The target is a bacterial ribbon-helix-helix protein with a CopG domain.

Target sequence: MGSKREVRILPEKKKMGRPTDNPKGTPIHVRLDEEASTILNQYCEQKQVSKMEAARRGIKKLKDDLDK

Starting antibody Fv, numbered sequentially along each chain (H: heavy, L: light, target residues unprefixed): VH: EVQLVESGGGLVQPGGSLRLSCAASGFTFSWFTMNWVRQAPGKGLEWVGEIKGEMDSYTTHYAESVKGRFTISRDDSKNSLYLQMNSLKTEDTAVYYCARFPDPNIVTESPDGDEAPWGQGTTVTVSS VL: DIVMTQTPLSLSVTPGQPASISCKSSQSLTKSNFNKYLNWVLQKPGQSPQRLIYEGSRRSSGVPDRFSGSGSGTDFTLKISRVEAEDVGVYYCMQMRTPVTFGQGTKLEIK

A model of the two together, with the target as the first chain:
Amino acid sequence: MGSKREVRILPEKKKMGRPTDNPKGTPIHVRLDEEASTILNQYCEQKQVSKMEAARRGIKKLKDDLDK
Amino acid sequence: EVQLVESGGGLVQPGGSLRLSCAASGFTFSWFTMNWVRQAPGKGLEWVGEIKGEMDSYTTHYAESVKGRFTISRDDSKNSLYLQMNSLKTEDTAVYYCARFPDPNIVTESPDGDEAPWGQGTTVTVSS
Amino acid sequence: DIVMTQTPLSLSVTPGQPASISCKSSQSLTKSNFNKYLNWVLQKPGQSPQRLIYEGSRRSSGVPDRFSGSGSGTDFTLKISRVEAEDVGVYYCMQMRTPVTFGQGTKLEIK
């Protein structure tokens, strides 16, 4: 028993993503200068966290410096 | 899941050529320096060479023992690393691994960012 | 090239006992007290190598905390606080300050 729903045979117009990337959440891949690298490594050693976790903590601290 | 799978090993005569491949999956291949490491039967690990990622313009470096005979290349669109081996010698007989060695000066924020995967290896035998 | 020297080259350990492996490099592997270019790699019998420790002391994901790395400059140590049967294999130190080089390997066996 089919309803008389309209038949929409047209496929979704967005049938492919962008040719060069598949953007999703915000992974980063960043070369640090010497000073930043030293600070990050010292922090990781002192706090026993990964570089990834230390970087996240550092980025979150920028919140304290944001304008209202 | 992060994976590396080598292929192309086989038996070749001295002076011959062979091309190895390494198929990568589960990570952003173009971001990373890729390495070839070999292990002769009953011996330790020996670094063969590297090819840098896009950030470092894909520059290559080789162990002195293979310079001029081996060429490392990559095709980021196929997530593939290659080793072209020419003028092969019996001392090149080994299991060849591809591996990702993270750079201590680069921070990668992704699920696989600090991983250092190795493939399962492919065997090259150079013998008469 | 930086020469990496491991001692001992062979270890036989009773299960549950500690093990210690030393690695000396011909040149410093540090650019600062906390910036260390030394990894430890384990190759279990019949398997490909796997990284255990990076940057001198950081454990790779999934590596038990009975493994610990320490040291700086030219002297580095891998310790296993309580050896288990699954720990058998060959341990390599690996430097990344210049073109990569490996130590000779230390074979760990259970007795």

All structures and binding effects here were predicted by computation, not measured in experiments.

## Mutant 1: L:F34H

L:F34H, in CDR-L1, scored about level with the starting design, which remained the reference. Phenylalanine had rested against the target's N41 and Q42, while the smaller, more polar histidine kept only N41. The pose shifted and L:N33 gained a hydrogen bond to E34, possibly offsetting the loss.

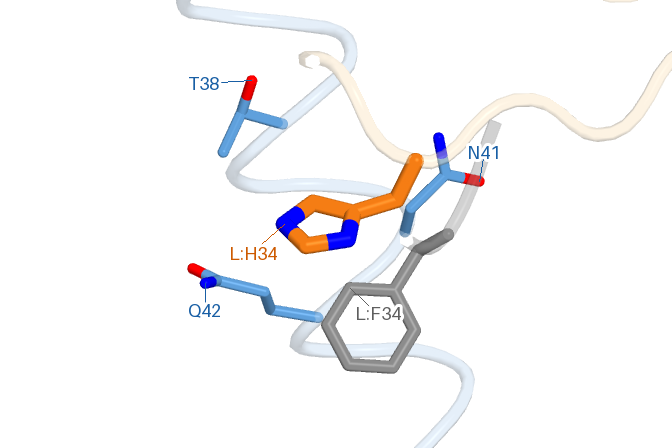
L:F34H near T38, N41 and Q42, with the old binder overlaid on the new pose, the old side chain gray, the new one orange and target residues blue. In every panel, a dashed line is a polar contact in that particular model; some don't hold up in repeat predictions, and the text doesn't count them.

## Mutant 2: H:T108I

Predicted affinity decreased with H:T108I in CDR-H3. Threonine had hydrogen-bonded to H29 on the target's strand, which isoleucine's side chain cannot do. That may explain the drop, although the mutant could not be placed reliably.

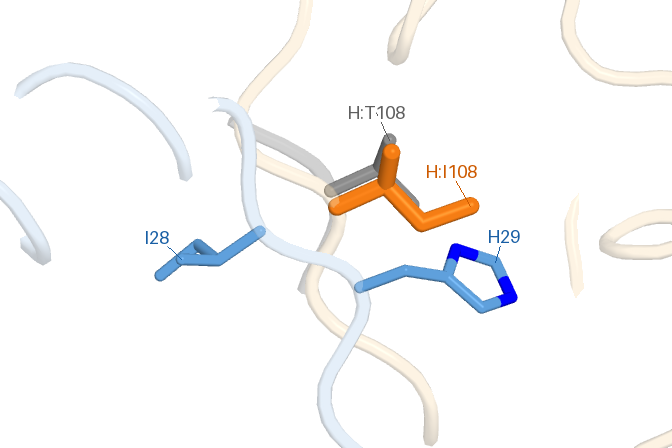
H:T108I overlaid on the reference pose, near I28 and H29.

## Mutant 3: H:W31N + H:V107W + H:T108H

H:W31N + H:V107W + H:T108H came out behind in the prediction. In the reference, H:W31 of CDR-H1 covered P27, I28 and H29, while H:V107 paired its backbone with V30 and touched L32. No dependable pose emerged, so lost aromatic packing and crowding along the strand were only plausible causes.

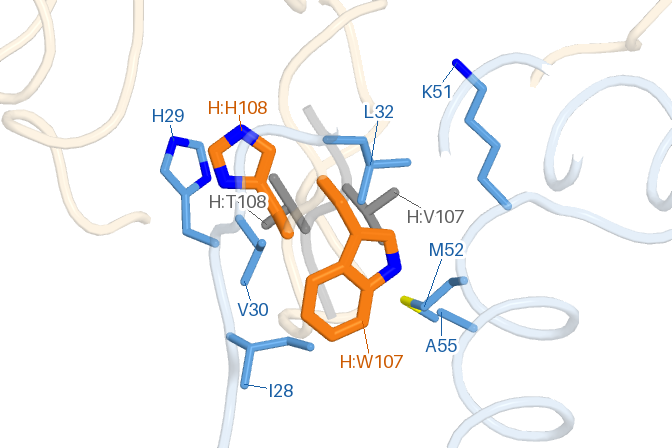
H:V107W + H:T108H overlaid on the reference pose, near H29, V30, L32 and M52.

## Mutant 4: H:I106Y + H:V107F + H:T108F

H:I106Y + H:V107F + H:T108F scored below the reference. The original CDR-H3 residues ran along the target strand, with H:I106 against H29 and R31. Three consecutive rings may have been too bulky, and the threonine hydroxyl was gone again, but the pose was too uncertain to tell.

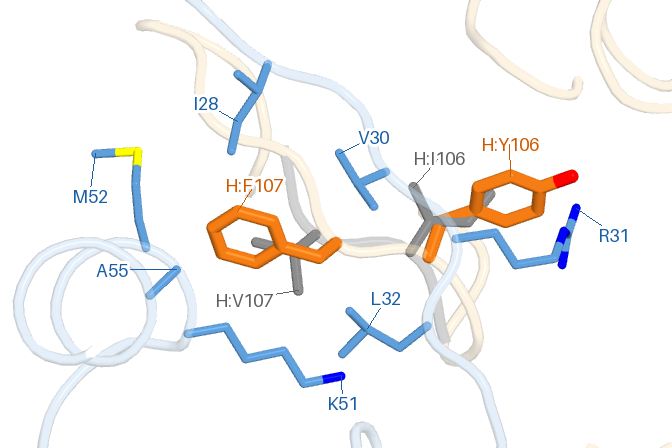
H:I106Y + H:V107F overlaid on the reference pose, near V30, R31, L32 and K51.

## Mutant 5: H:E109I + H:S110E + L:F34Y

With H:E109I + H:S110E + L:F34Y, predicted affinity increased, and this became the reference. H:E109 in CDR-H3 had formed a salt bridge with R56. Isoleucine packed against that arginine instead, keeping the backbone bond to I28 and the contacts with I28 and M52, greasy neighbours that plausibly suit a hydrophobic residue.

H:E110 only grazed P27 and M52, as serine had, and L:Y34 lay against T38 and N41. This comparison could not divide the credit among the three.

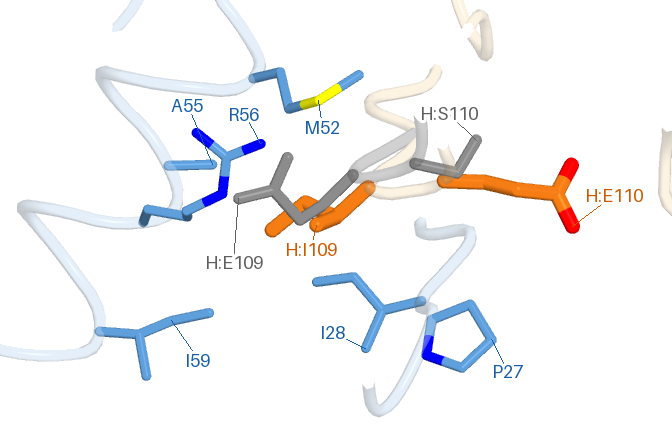
H:E109I + H:S110E near P27, I28, M52 and R56, with the old binder overlaid on the new pose.

## Mutant 6: H:P104V + L:N33I + L:Y34D

The modelled interface deteriorated sharply with H:P104V + L:N33I + L:Y34D. In CDR-H3, valine preserved proline's backbone bond to K51. In CDR-L1, L:N33 had touched E34 and S37 on a target helix and bonded to N41 through its backbone, whereas isoleucine merely brushed Q42. L:D34 kept N41 but lost T38, and the shifted pose broke the bond from L:N35 to K51. A loosened hold on the helix probably contributed.

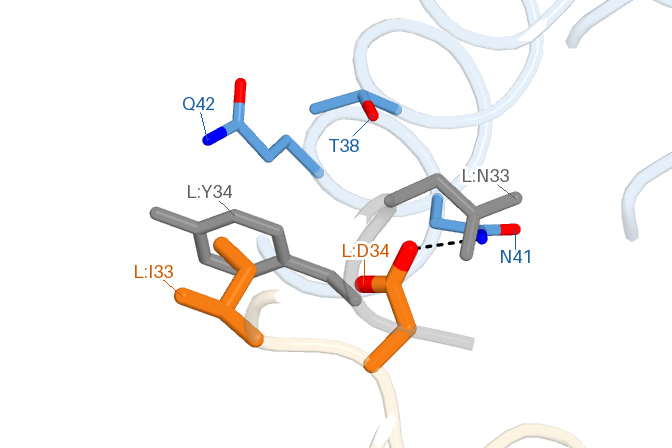
L:N33I + L:Y34D near T38, N41 and Q42, with the old binder overlaid on the new pose.

## Mutant 7: H:V107P + H:I109V + L:S61Q

H:V107P + H:I109V + L:S61Q scored far below the reference. Proline lacks a backbone NH, so it may have disrupted the pairing of H:V107 with V30. Valine also offered less side chain than H:I109 for I28, M52 and R56, while L:S61 in CDR-L2 had made no consistent contact. Without a trustworthy pose, the cause stayed uncertain.

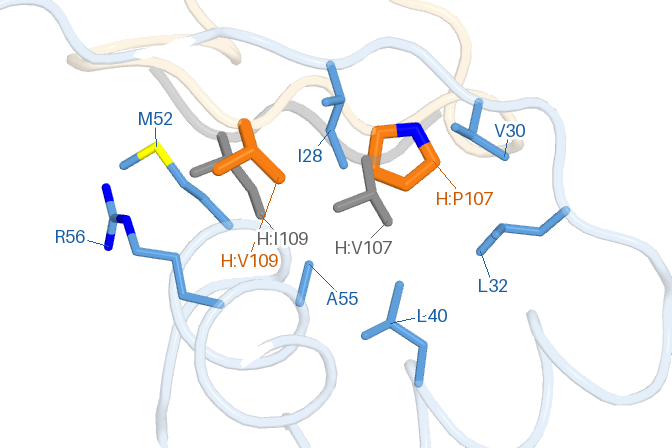
H:V107P + H:I109V with I28, V30, L32, M52 and R56.

## Mutant 8: L:E55Y

L:E55Y, in CDR-L2, decreased predicted affinity. Glutamate's salt bridge with K51 became a hydrogen bond from a neutral tyrosine. The pose moved, adding backbone hydrogen bonds from CDR-H3 but separating H:D103 from R31. The new bonds apparently did not make up for the lost charge pairing.

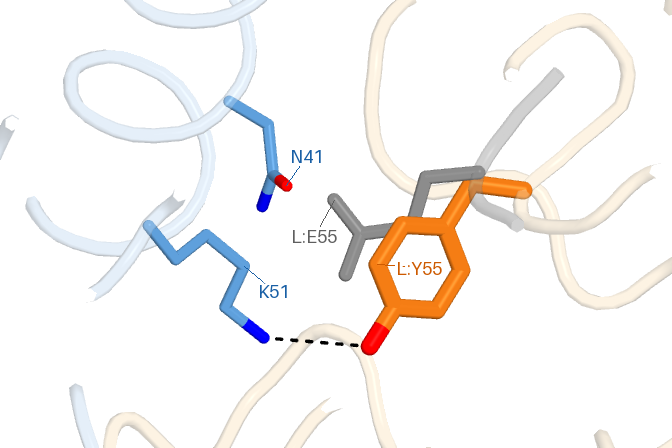
L:E55Y with N41 and K51.

## Mutant 9: L:N33L

L:N33L came out behind in the prediction. Leucine kept none of asparagine's contacts with E34, S37 and N41, and nearby L:N35 lost its bond to K51. The two side chains are similar in shape, suggesting that this polar helix face preferred a polar partner.

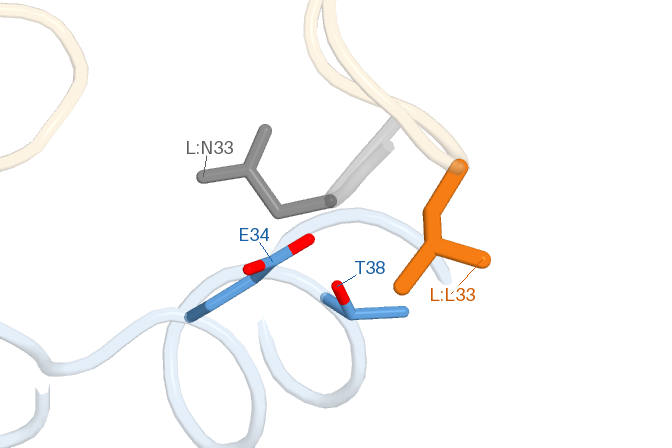
L:N33L near E34 and T38, with the old binder overlaid on the new pose.

## Mutant 10: H:I106M + L:S32P + L:R58K

Predicted affinity was essentially unchanged by H:I106M + L:S32P + L:R58K, and the mutations were not kept. Methionine retained H29 and R31 and added V30, while proline gave up only glancing CDR-L1 contacts. In CDR-L2, arginine had leaned on K51, and lysine left a positive charge close to it. H:D103 lost its salt bridge, so gains and losses may have cancelled.

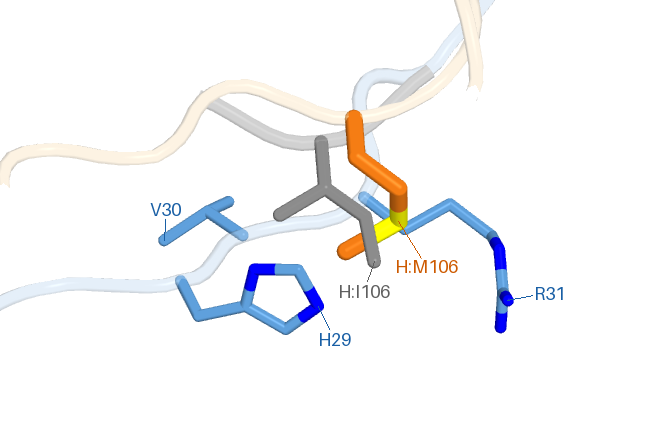
H:I106M with H29, V30 and R31.

## Mutant 11: H:E110S

H:E110S, restoring the starting serine, scored above the reference and replaced it. Both residues only skimmed P27 and M52, so local contacts did not explain the gain, though the pose shifted and H:E1 formed a salt bridge with K13. The result suggested that mutant 5 had advanced despite its glutamate.

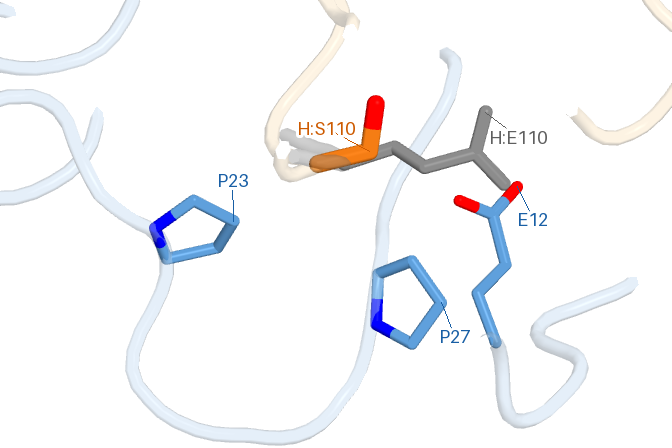
H:E110S near E12, P23 and P27, with the old binder overlaid on the new pose.

## Mutant 12: H:S110Q

With H:S110Q, predicted affinity decreased. Glutamine made the same marginal contacts as serine, and the bridge from H:E1 to K13 disappeared. Since both glutamine and glutamate trailed serine, length seemed a likelier problem than charge.

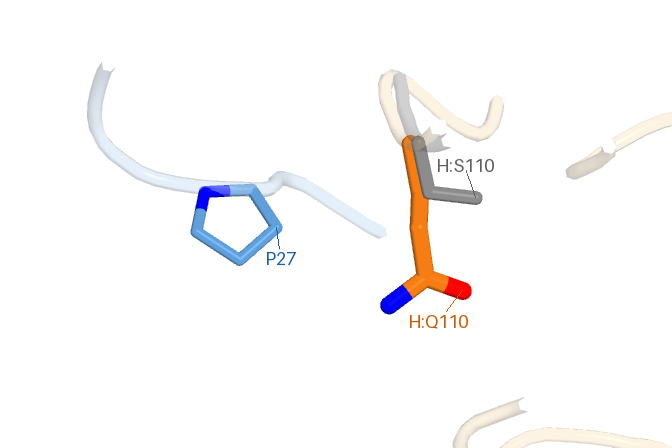
H:S110Q near P27, with the old binder overlaid on the new pose.

## Mutant 13: H:E54Q + L:Y34G + L:R58F

The modelled interface improved with H:E54Q + L:Y34G + L:R58F, and all three entered the reference. L:R58 had hydrogen-bonded to N41 but held its positive charge beside K51. Phenylalanine settled against C44 and S50, plausibly trading repulsion for packing.

Glycine gave up tyrosine's packing on T38, N41 and Q42, while neighbouring L:N33 gained a hydrogen bond to E34 and H:D114 reached M52. Position H:54 in CDR-H2 had no stable contact before or after. None of these mutations was tested alone.

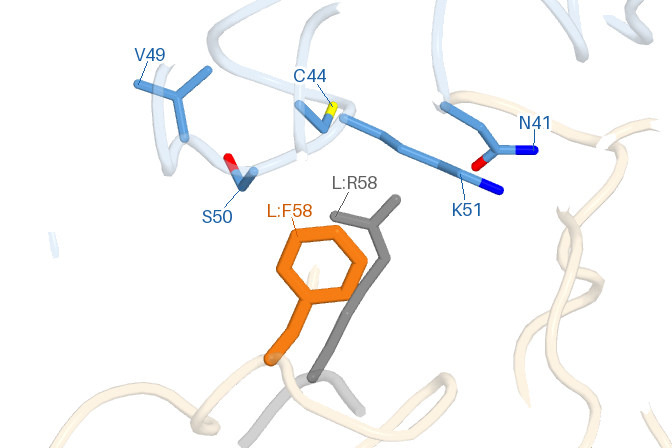
L:R58F with N41, C44, V49, S50 and K51.

## Mutant 14: H:P104D + L:N33L + L:G34S

H:P104D + L:N33L + L:G34S came out far behind in the prediction. Aspartate lost proline's backbone bond to K51, and leucine abandoned E34, S37, T38 and N41 for a faint touch on E45. Serine packed against N41, but L:N35 no longer bonded to it, and H:D103 parted from R31. New contacts, including a salt bridge from L:K31 to E34, apparently could not compensate.

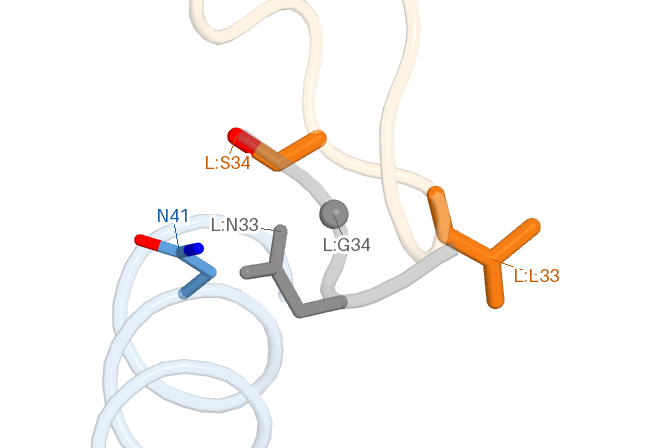
L:N33L + L:G34S near N41, with the old binder overlaid on the new pose.

## Mutant 15: L:G34S

L:G34S alone scored below the reference. Serine made fuller contact with N41 than glycine had, but the hydrogen bond to E34 passed from L:N33 to L:S32. Glycine may have allowed a loop shape that served L:N33 better.

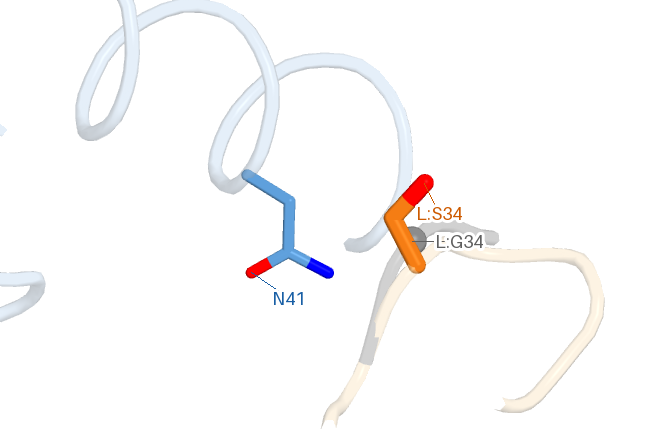
L:G34S with N41.

## Mutant 16: H:F32Y + H:M55F + H:I106H

H:F32Y + H:M55F + H:I106H, spanning the three heavy-chain CDRs, decreased predicted affinity. Tyrosine scarcely reached H29, where H:F32 had packed, and H:F55 kept methionine's contact with H29 but not R31. Histidine added V30 to isoleucine's contacts, yet H:D103 lost its salt bridge. Poorer coverage of R31 was one possible cause.

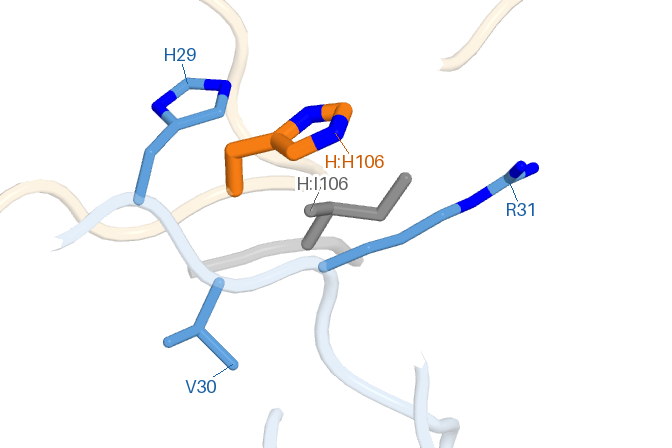
H:I106H with H29, V30 and R31.

## Mutant 17: H:F32Y + H:M55F + H:N105D

With H:F32Y + H:M55F + H:N105D, the modelled interface deteriorated. In CDR-H3, aspartate kept asparagine's backbone pairing with L32 and added a salt bridge to R31. H:Y32 stayed on H29 this time, but H:F55 again missed R31 and H:D114 left M52. The two mutations shared with mutant 16 were suspects, though neither was isolated.

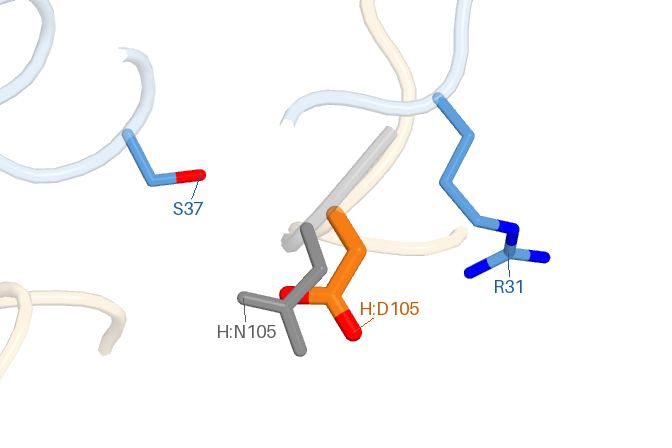
H:N105D with R31 and S37.

## Mutant 18: H:N105G

H:N105G came out about even in the prediction and was not carried forward. The bond to L32 survived, as it used only backbone atoms. H:V107 slipped off K51 and H:D114 off M52, at little apparent cost.

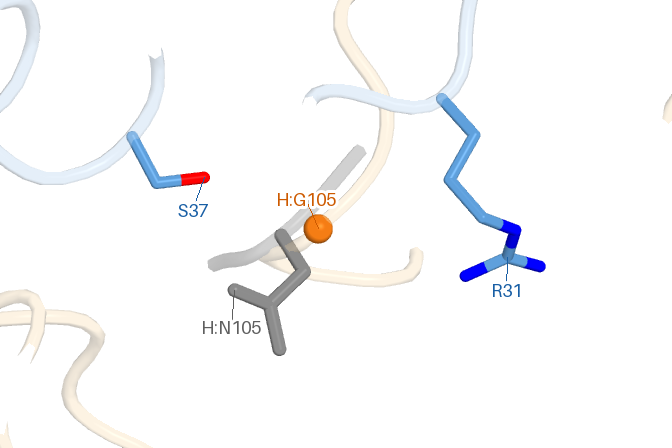
H:N105G with R31 and S37.

## The final design

Mutant 13 was the best overall and scored far above the start, with a confidently modelled interface. It carried H:E54Q + H:E109I + L:F34G + L:R58F.

Final sequence: VH: EVQLVESGGGLVQPGGSLRLSCAASGFTFSWFTMNWVRQAPGKGLEWVGEIKGQMDSYTTHYAESVKGRFTISRDDSKNSLYLQMNSLKTEDTAVYYCARFPDPNIVTISPDGDEAPWGQGTTVTVSS VL: DIVMTQTPLSLSVTPGQPASISCKSSQSLTKSNGNKYLNWVLQKPGQSPQRLIYEGSFRSSGVPDRFSGSGSGTDFTLKISRVEAEDVGVYYCMQMRTPVTFGQGTKLEIK

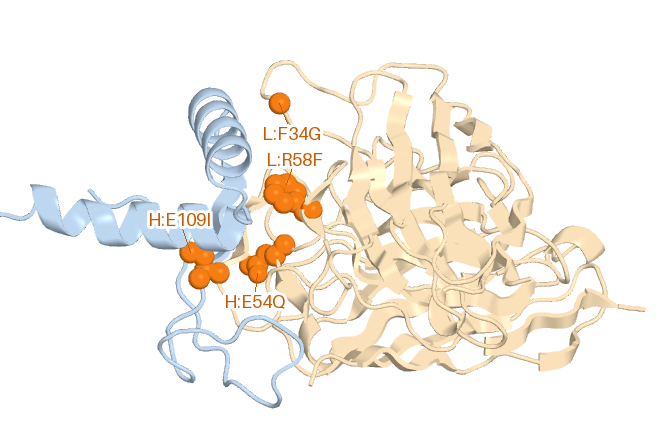
The final complex, with the target pale blue, the binder pale orange and side chains that differ from the start as orange spheres.

## What this target wants

The predictions favored a CDR-H3 laid along the target strand, with the backbones of H:105, H:107 and H:109 paired to L32, V30 and I28. The preferred side chains were a compact valine at H:107, a hydrogen-bonding threonine at H:108, a hydrophobic isoleucine at H:109 and a small serine at H:110, while H:105 tolerated glycine. Around them, H:W31, H:F32, H:M55 and H:I106 covered H29, and H:D56 and H:D103 supplied negative charge for R31.

On the light chain, the predictions favored polar L:N33 against the helix and acidic L:E55 beside K51. The best design combined these with glycine at L:34 and an uncharged ring at L:58.

Changes to avoid, by the same predictions, were aliphatic residues at L:33, long polar ones at H:110, and loss of the H:T108 hydroxyl or the L:E55 charge. Combinations that replaced H:P104, or put proline or aromatic bulk at H:107, also came out behind.